Shaping a minibinder for a putative phage abortive infection protein

The site on this Desulfovibrio vulgaris target, a putative phage abortive infection protein, posed a mixed chemical problem. Aromatic and aliphatic side chains lay along its helices, beside a loop with exposed backbone. A binder had to cover greasy surface without leaving polar groups stripped of water and unpaired. All structures and binding outcomes here were computed, and none was tested by experiment.

Target sequence: MCIFARIYKQHKNSIMHYYRHLYHLIKYTNKTFDDAPEKRRLYMRIIRAQFTAAEHVALFYNALYYADPEDRNEAQAAGQPAPEGQQESTTTPASKFKRLIERNELLHEMDKSMLIYPEIHEHFYDKKAYGDD

Starting binder: NEYDYFLSMYEMQLNATLAYIDNLPKDGPLSEAEKAELKRKAKEDFEEIKRLAQDPASGLTVAELRKKAQEAQREVFERIYGR

The predicted pose of the binder on its target:
Amino acid sequence: MCIFARIYKQHKNSIMHYYRHLYHLIKYTNKTFDDAPEKRRLYMRIIRAQFTAAEHVALFYNALYYADPEDRNEAQAAGQPAPEGQQESTTTPASKFKRLIERNELLHEMDKSMLIYPEIHEHFYDKKAYGDD
Amino acid sequence: NEYDYFLSMYEMQLNATLAYIDNLPKDGPLSEAEKAELKRKAKEDFEEIKRLAQDPASGLTVAELRKKAQEAQREVFERIYGR
Repeated sequence: MCIFARIYKQHKNSIMHYYRHLYHLIKYTNKTFDDAPEKRRLYMRIIRAQFTAAEHVALFYNALYYADPEDRNEAQAAGQPAPEGQQESTTTPASKFKRLIERNELLHEMDKSMLIYPEIHEHFYDKKAYGDD
Repeated sequence: NEYDYFLSMYEMQLNATLAYIDNLPKDGPLSEAEKAELKRKAKEDFEEIKRLAQDPASGLTVAELRKKAQEAQREVFERIYGR
């Protein structure tokens, strides 16, 4: 029991670390090629090509609630009063990760059948996230 | 370990579900009390399936646990959209 809890916590921390690095890779790529949509699309395809089917579905769910600490600090530095502790999940319809996914079509070719409830869950994102689907 | 991977994925789905419920419109069909109850149900379902996944005596495969998680998620969203 205690051992399983420690293993689960360690795995959870590794996944959070993975999504932090992935978020910054996508954010950097998006910014670097903001004015070069053909190159941006190419590099986003390369990023998507690294996902297994399970990782693609995990990205779908994680981007809905991932809140990068740097983004929160930047909002506070801009003088906007932050409602601290009220949104502990930190996922909103307008989250930065969700918007990067939508702009760059990062759910293109994701197997929607692996979602628990595809008819509902697919509407968590704008249609643009899925590309030509 | 495949059970740890499954539980990580299911926890991600839980967090996304909690965030979705939190962001439902205030003028929608669900009251704040109903939203809180759905979040509580979703958390309870996660903890029960986690308990089964961590108990070697349960005898459940990852495939069977995944099916239980899918049904639990369906139940939550049917209450959101089935009314």

The 83-residue binder initially rested mainly on its first helix, whose Met9, Met12, Gln13 and Ala16 covered the region around target Ala58 and Tyr61. Binder Phe77, on the third helix, met target Ile120 and Phe124. Each variant carried binder mutations and was compared with the reference, the best design up to then.

The first variant changed alanine 16 to arginine and arginine 74 to lysine, and predicted affinity decreased. Ala16 had nestled against target Tyr61 and Leu64, while Arg74 only grazed target Tyr117. The variant had no reliable placement. A long, charged side chain may not have fitted the alanine's niche, although the mutations were not separated.

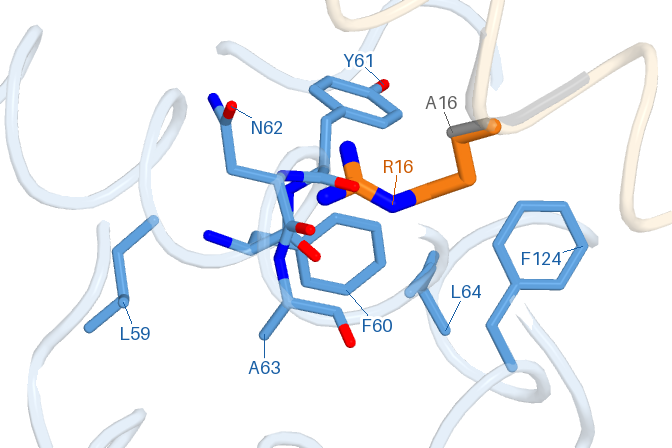
Alanine 16 to arginine, overlaid on the earlier pose near target Tyr61 and Leu64, with the old side chain gray, the new one orange and target residues blue. Dashes in these pictures mark polar contacts in a single prediction; only those that persist from model to model count as bonds in the text.

Serine 8 to valine with glutamate 11 to glutamine was favorable for predicted binding and became the reference. Ser8 had brushed target Tyr8, and Glu11 had hydrogen-bonded to it and formed a salt bridge with target Lys12. Neither replacement made a lasting contact in this model, and binder Tyr5 left target Ala54. The contacts did not explain the gain.

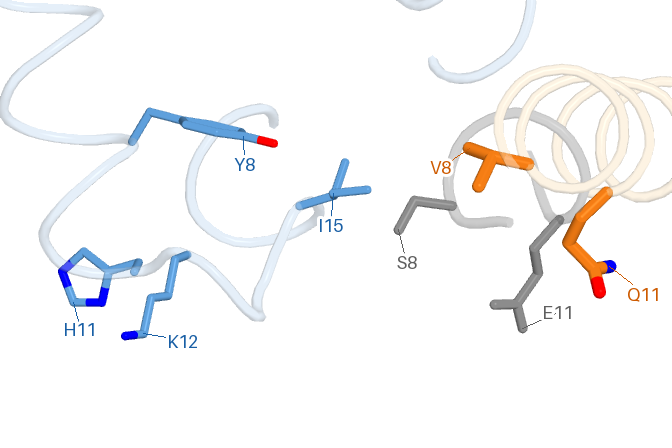
Serine 8 to valine and glutamate 11 to glutamine, with target Tyr8 and Lys12.

Phenylalanine 6 to arginine with glutamine 73 to arginine greatly weakened modelled binding. Phe6 had covered target Ile116, while Gln73 lay against target Tyr117 and hydrogen-bonded to His121. No dependable pose emerged, and either new charge could have disturbed this largely nonpolar patch.

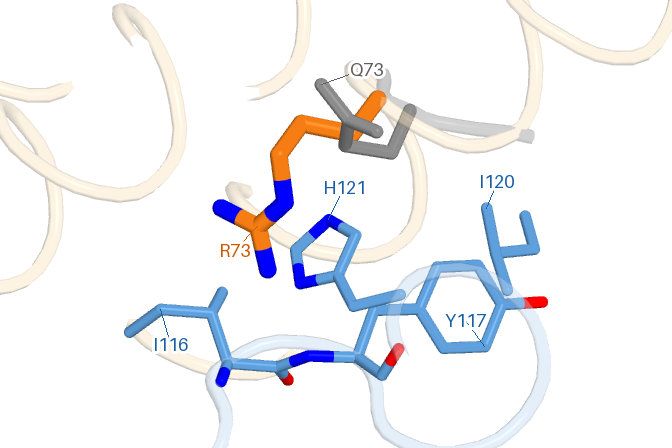
Glutamine 73 to arginine, overlaid on the earlier pose near target Tyr117 and His121.

Taken together, methionine 9 to leucine and tyrosine 81 to aspartate appeared to favor predicted binding strongly, and both were kept. Leu9 retained methionine's contacts with target Val57, Tyr61 and Ile116 and added Ala58, while neither residue at position 81 engaged the target steadily here. Binder Tyr5 regained target Ala54 and binder Gln73 packed against target His121, though binder Met12 lost target Tyr61. The less flexible leucine may have suited this hydrophobic hollow, but its contribution was not isolated.

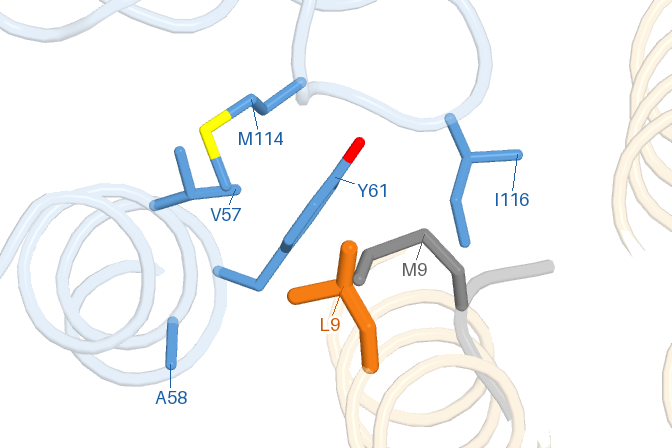
Methionine 9 to leucine, with target Val57, Ala58, Tyr61 and Ile116.

With glutamine 70 to serine, predicted affinity increased, giving a new reference. Serine preserved the hydrogen bond to the backbone of target Ile116 but gave up packing against Tyr117, which binder Arg74 now contacted. Binder Arg66 moved its backbone hydrogen bond from target Ser113 to Met114. The shorter side chain perhaps let the third helix settle more comfortably against the loop.

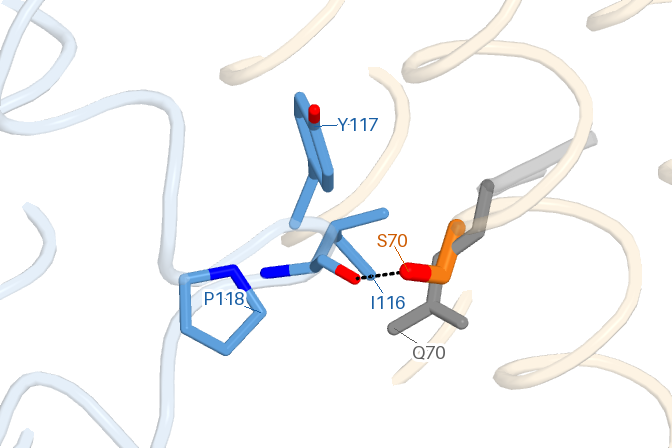
Glutamine 70 to serine, with target Ile116 and Tyr117.

Methionine 12 to tryptophan with asparagine 15 to glutamine was unfavorable for computed binding. Tryptophan added target Phe4 to the Tyr8, Ala58 and Tyr61 that methionine touched in the reference, but Gln15 lost asparagine's contact with target Tyr65. Binder Leu9, Ala16 and Ser70 also lost contacts, with target Tyr61, Leu64 and Ile116 respectively. The large ring may have won its contact at the expense of the surrounding fit.

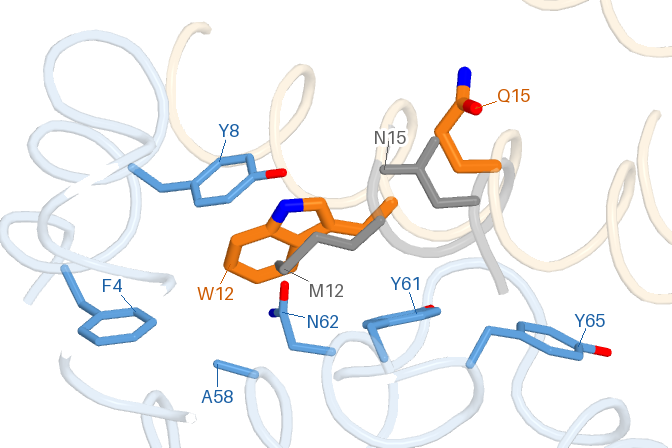
Methionine 12 to tryptophan and asparagine 15 to glutamine, with target Phe4, Tyr8, Tyr61 and Tyr65.

Threonine 17 to isoleucine left predicted binding essentially unchanged, so threonine stayed. Isoleucine packed against target Phe124, which threonine had only skimmed. This extra nonpolar contact apparently added little to a ring that the binder already covered.

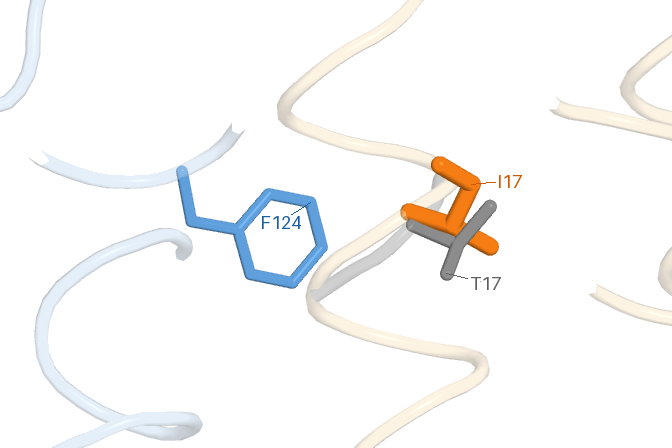
Threonine 17 to isoleucine, with target Phe124.

As a pair, valine 8 to alanine and aspartate 22 to tyrosine appeared to disfavor modelled binding. Val8 lay against target Tyr8 in the current reference, and alanine lost that contact. Tyr22 reached target Thr91, Thr92 and Pro93, where aspartate had held nothing. The pose shifted and binder Ser70 lost its hydrogen bond to target Ile116, so the new contacts may have been a poor trade.

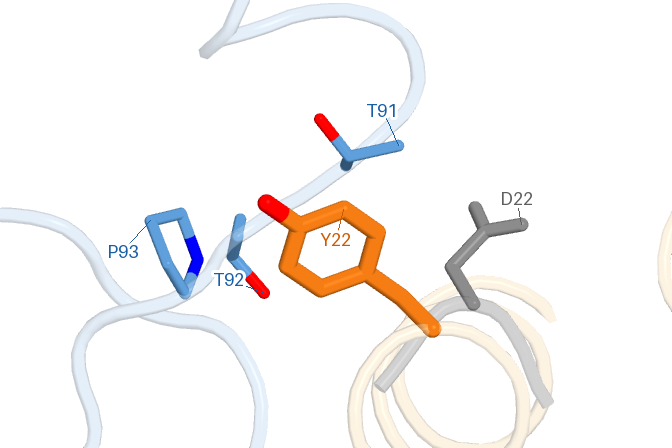
Aspartate 22 to tyrosine, with target Thr91, Thr92 and Pro93.

After methionine 12 to tyrosine and aspartate 22 to serine, predicted affinity fell sharply. The binder had no convincing pose. Asp22 had lacked a steady partner, whereas Met12 had fitted among target Tyr8, Ala58 and Tyr61. Together with the tryptophan variant, this suggested that a flexible chain suited position 12 better than a ring, though both results included another mutation.

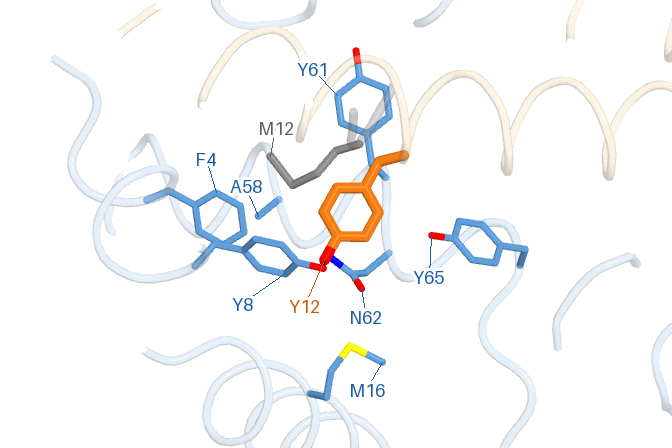
Methionine 12 to tyrosine, with target Tyr8, Ala58 and Tyr61.

Arginine 66 to isoleucine was highly unfavorable for predicted binding. Arginine had hydrogen-bonded to the backbone of target Met114 and Leu115, and without it the placement became uncertain. Its long side chain can donate hydrogen bonds to exposed carbonyls, which isoleucine's cannot, and this probably helped anchor the loop.

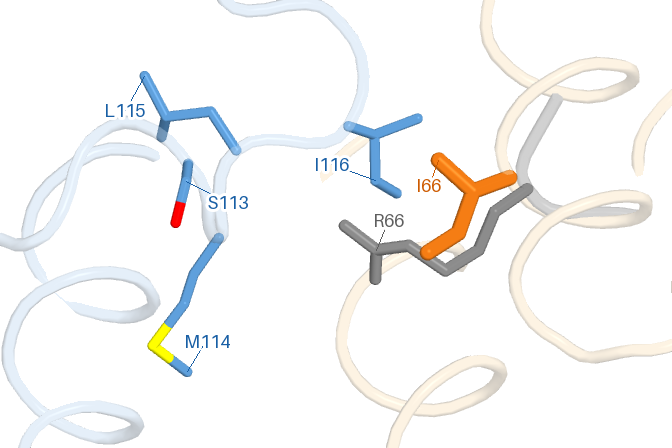
Arginine 66 to isoleucine, with target Met114 and Leu115.

Tyrosine 20 to serine with leucine 24 to glutamine severely weakened computed binding. Tyr20 had rested against target His123 and Phe124, while Leu24, in a binder loop, had no regular target contact. No trustworthy pose remained. Serine could hardly replace an aromatic surface, though losing the leucine might also have unsettled the binder itself.

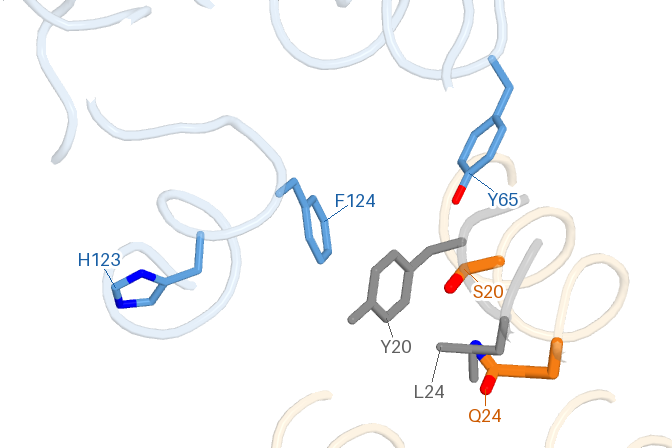
Tyrosine 20 to serine and leucine 24 to glutamine, with target His123 and Phe124.

Together, leucine 9 to asparagine and arginine 66 to tryptophan appeared to disfavor predicted binding strongly. Leucine had packed against target Tyr61 and Ile116, but asparagine merely grazed Ala58. Tryptophan lost arginine's backbone hydrogen bonds and found no stable partner. Hydrophobic packing and a polar anchor disappeared at once, and either loss could have been costly.

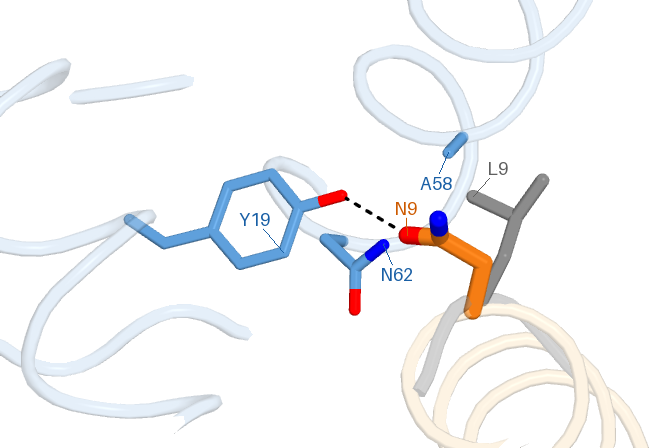
Leucine 9 to asparagine, with the old binder overlaid on the new pose near target Ala58 and Asn62.

With leucine 9 to isoleucine and serine 70 to glutamine, modelled affinity decreased. Ile9 touched target Val57 and Ala58 as well as leucine's Tyr61 and Ile116. Gln70 kept the backbone hydrogen bond and added packing against target Ile116 and Tyr117, but the pose shifted. The added contacts did not explain the decline, which nevertheless agreed with the earlier preference for serine.

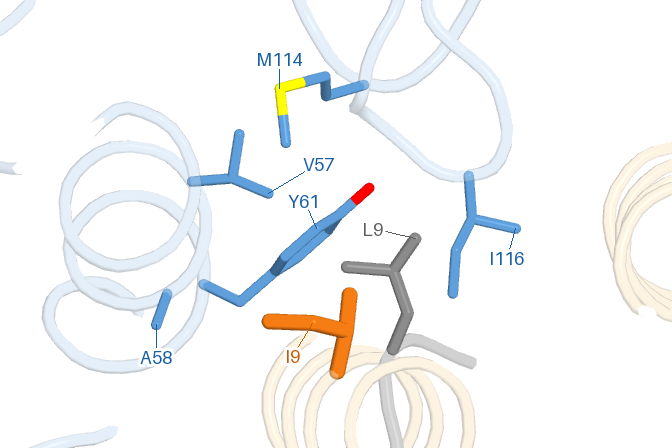
Leucine 9 to isoleucine, with target Val57, Ala58, Tyr61 and Ile116.

Alanine 16 to glycine with serine 70 to tyrosine was very unfavorable for predicted binding. The reference's Ala16 sat among target Tyr61, Leu64, Tyr65 and Phe124, and Ser70 bonded to the backbone of target Ile116. The variant could not be placed reliably. Glycine removes a methyl group and tends to loosen helices, while tyrosine may have crowded the loop.

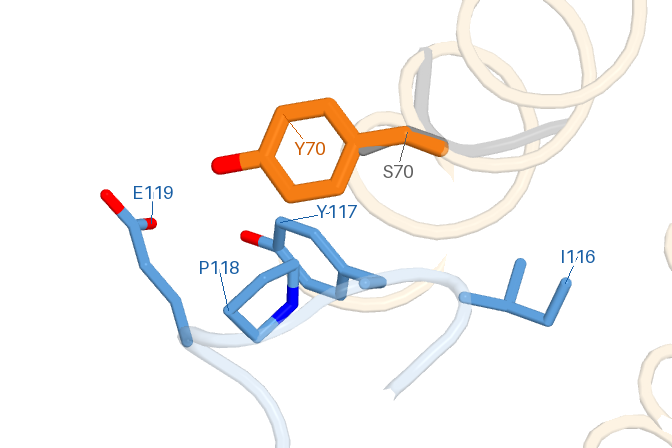
Serine 70 to tyrosine, overlaid on the earlier pose near target Ile116 and Tyr117.

Glutamine 13 to tyrosine with arginine 74 to phenylalanine greatly weakened expected binding. Gln13 had hydrogen-bonded to target Tyr61 and packed between it and Ile116, while Arg74 leaned on target Tyr117. With no credible pose to inspect, one could only infer that rigid rings poorly replaced one or both flexible, polar chains.

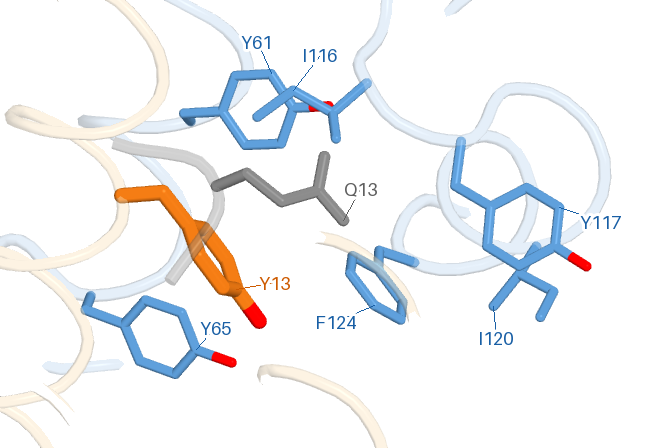
Glutamine 13 to tyrosine, with target Tyr61, Ile116 and Ile120.

Taken on its own, tyrosine 20 to phenylalanine appeared to disfavor predicted binding strongly. Removing only the hydroxyl left the pose uncertain. Tyrosine had shown just packing against target His123 and Phe124, so its contacts did not explain why the hydroxyl mattered.

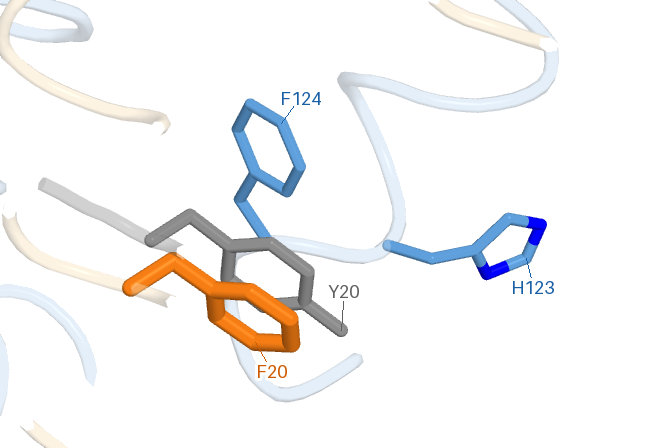
Tyrosine 20 to phenylalanine, with target His123 and Phe124.

When glutamine 13 to tyrosine was combined with aspartate 81 to arginine, computed affinity dropped steeply and no reliable pose formed. Besides displacing Gln13 from target Tyr61 and Ile116, this reversed the charge of Asp81, which in the current reference touched and hydrogen-bonded to target His123. Tyr13 had now appeared in two poor variants, suggesting crowding without proving it.

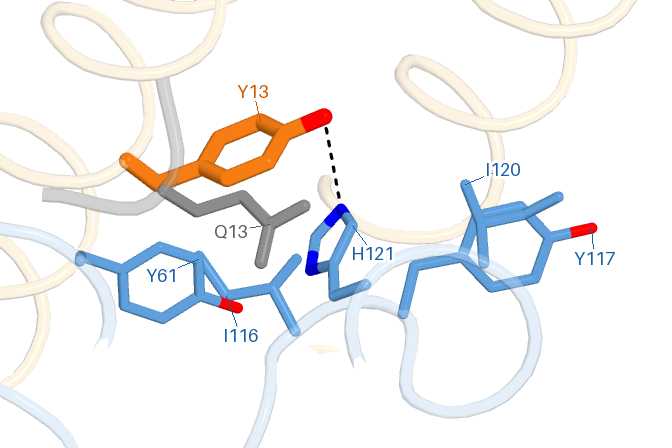
Glutamine 13 to tyrosine, with target Tyr61, Ile116 and Tyr117.

Aspartate 4 to tyrosine with glutamine 13 to glutamate was favorable for predicted binding, and both entered the reference. Position 4 traded a salt bridge with target Lys9 for packing against it. Glu13 kept glutamine's contacts, reached target Ile120 and added hydrogen bonds to the backbone of Ile116 and Tyr117. A carboxylate can accept bonds from backbone NH groups with both oxygens, a plausible source of the gain, although Tyr4 may have contributed.

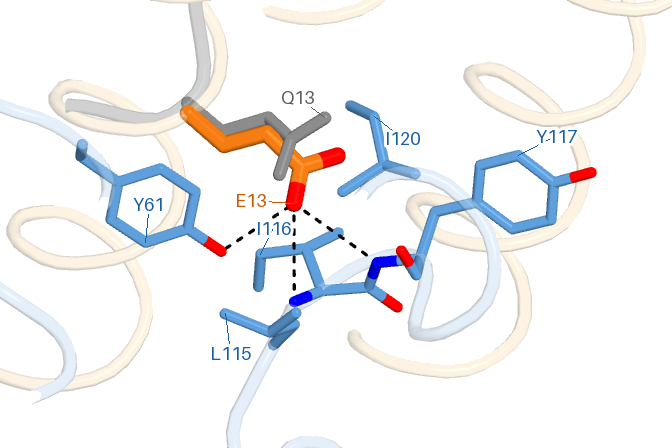
Glutamine 13 to glutamate, with target Tyr61, Ile116, Tyr117 and Ile120.

Valine 8 to tryptophan with phenylalanine 77 to valine left modelled binding about the same, and neither was retained. Trp8 extended beyond target Tyr8 to Phe4 and Ala5. Val77 kept target Tyr117, Ile120 and His123 but lost Phe124, while binder Tyr20 gained a hydrogen bond to the backbone of target His123. Gains and losses may have cancelled.

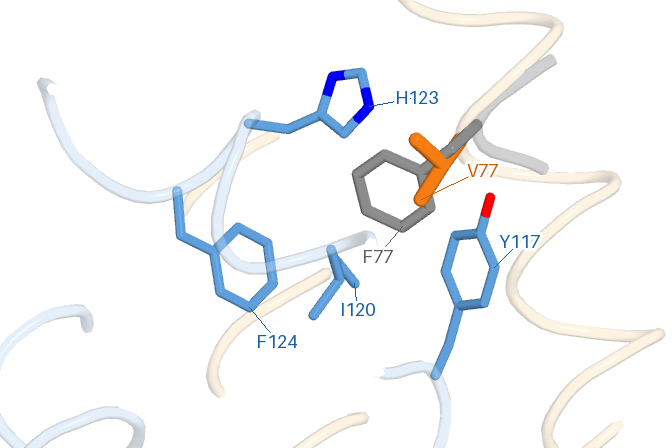
Phenylalanine 77 to valine, with target Tyr117, Ile120, His123 and Phe124.

The best design overall carried Tyr4, Val8, Leu9, Gln11, Glu13, Ser70 and Asp81. It was predicted to bind far better than the start, with a confidently modelled interface.

Final binder: NEYYYFLVLYQMELNATLAYIDNLPKDGPLSEAEKAELKRKAKEDFEEIKRLAQDPASGLTVAELRKKASEAQREVFERIDGR

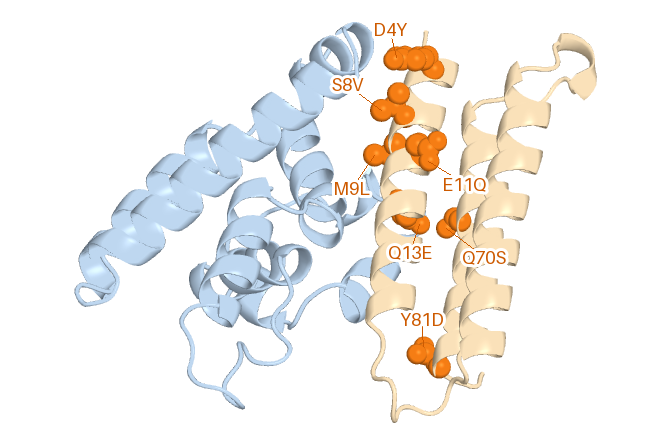
The final complex, with the target pale blue, the binder pale orange and side chains that differ from the start as orange spheres.

The predictions favored a binder that packed closely around target Tyr61 and Ile116, with leucine at position 9, flexible methionine at 12 and small alanine at 16. Binder Phe6 added cover over target Ile116, and binder Tyr20 and Phe77 met target His123 and Phe124. Position 20 needed tyrosine specifically, whereas 77 tolerated valine alongside Trp8. Along the target backbone from Met114 to Tyr117, the predictions favored hydrogen-bonding partners of suitable reach: glutamate at 13, long arginine at 66 and short serine at 70. Binder Asp81 supplied a polar partner for target His123.

The clearest changes to avoid were removing the Arg66 side chain's hydrogen bonds or the Tyr20 hydroxyl. Paired mutations also argued, less directly, against rings at 12, 13 and 70, asparagine at 9, arginine or glycine at 16, and arginines at 6 and 73. Extra contacts alone did not ensure better predicted binding, and the models favored side chains whose size and polarity matched their place on the target.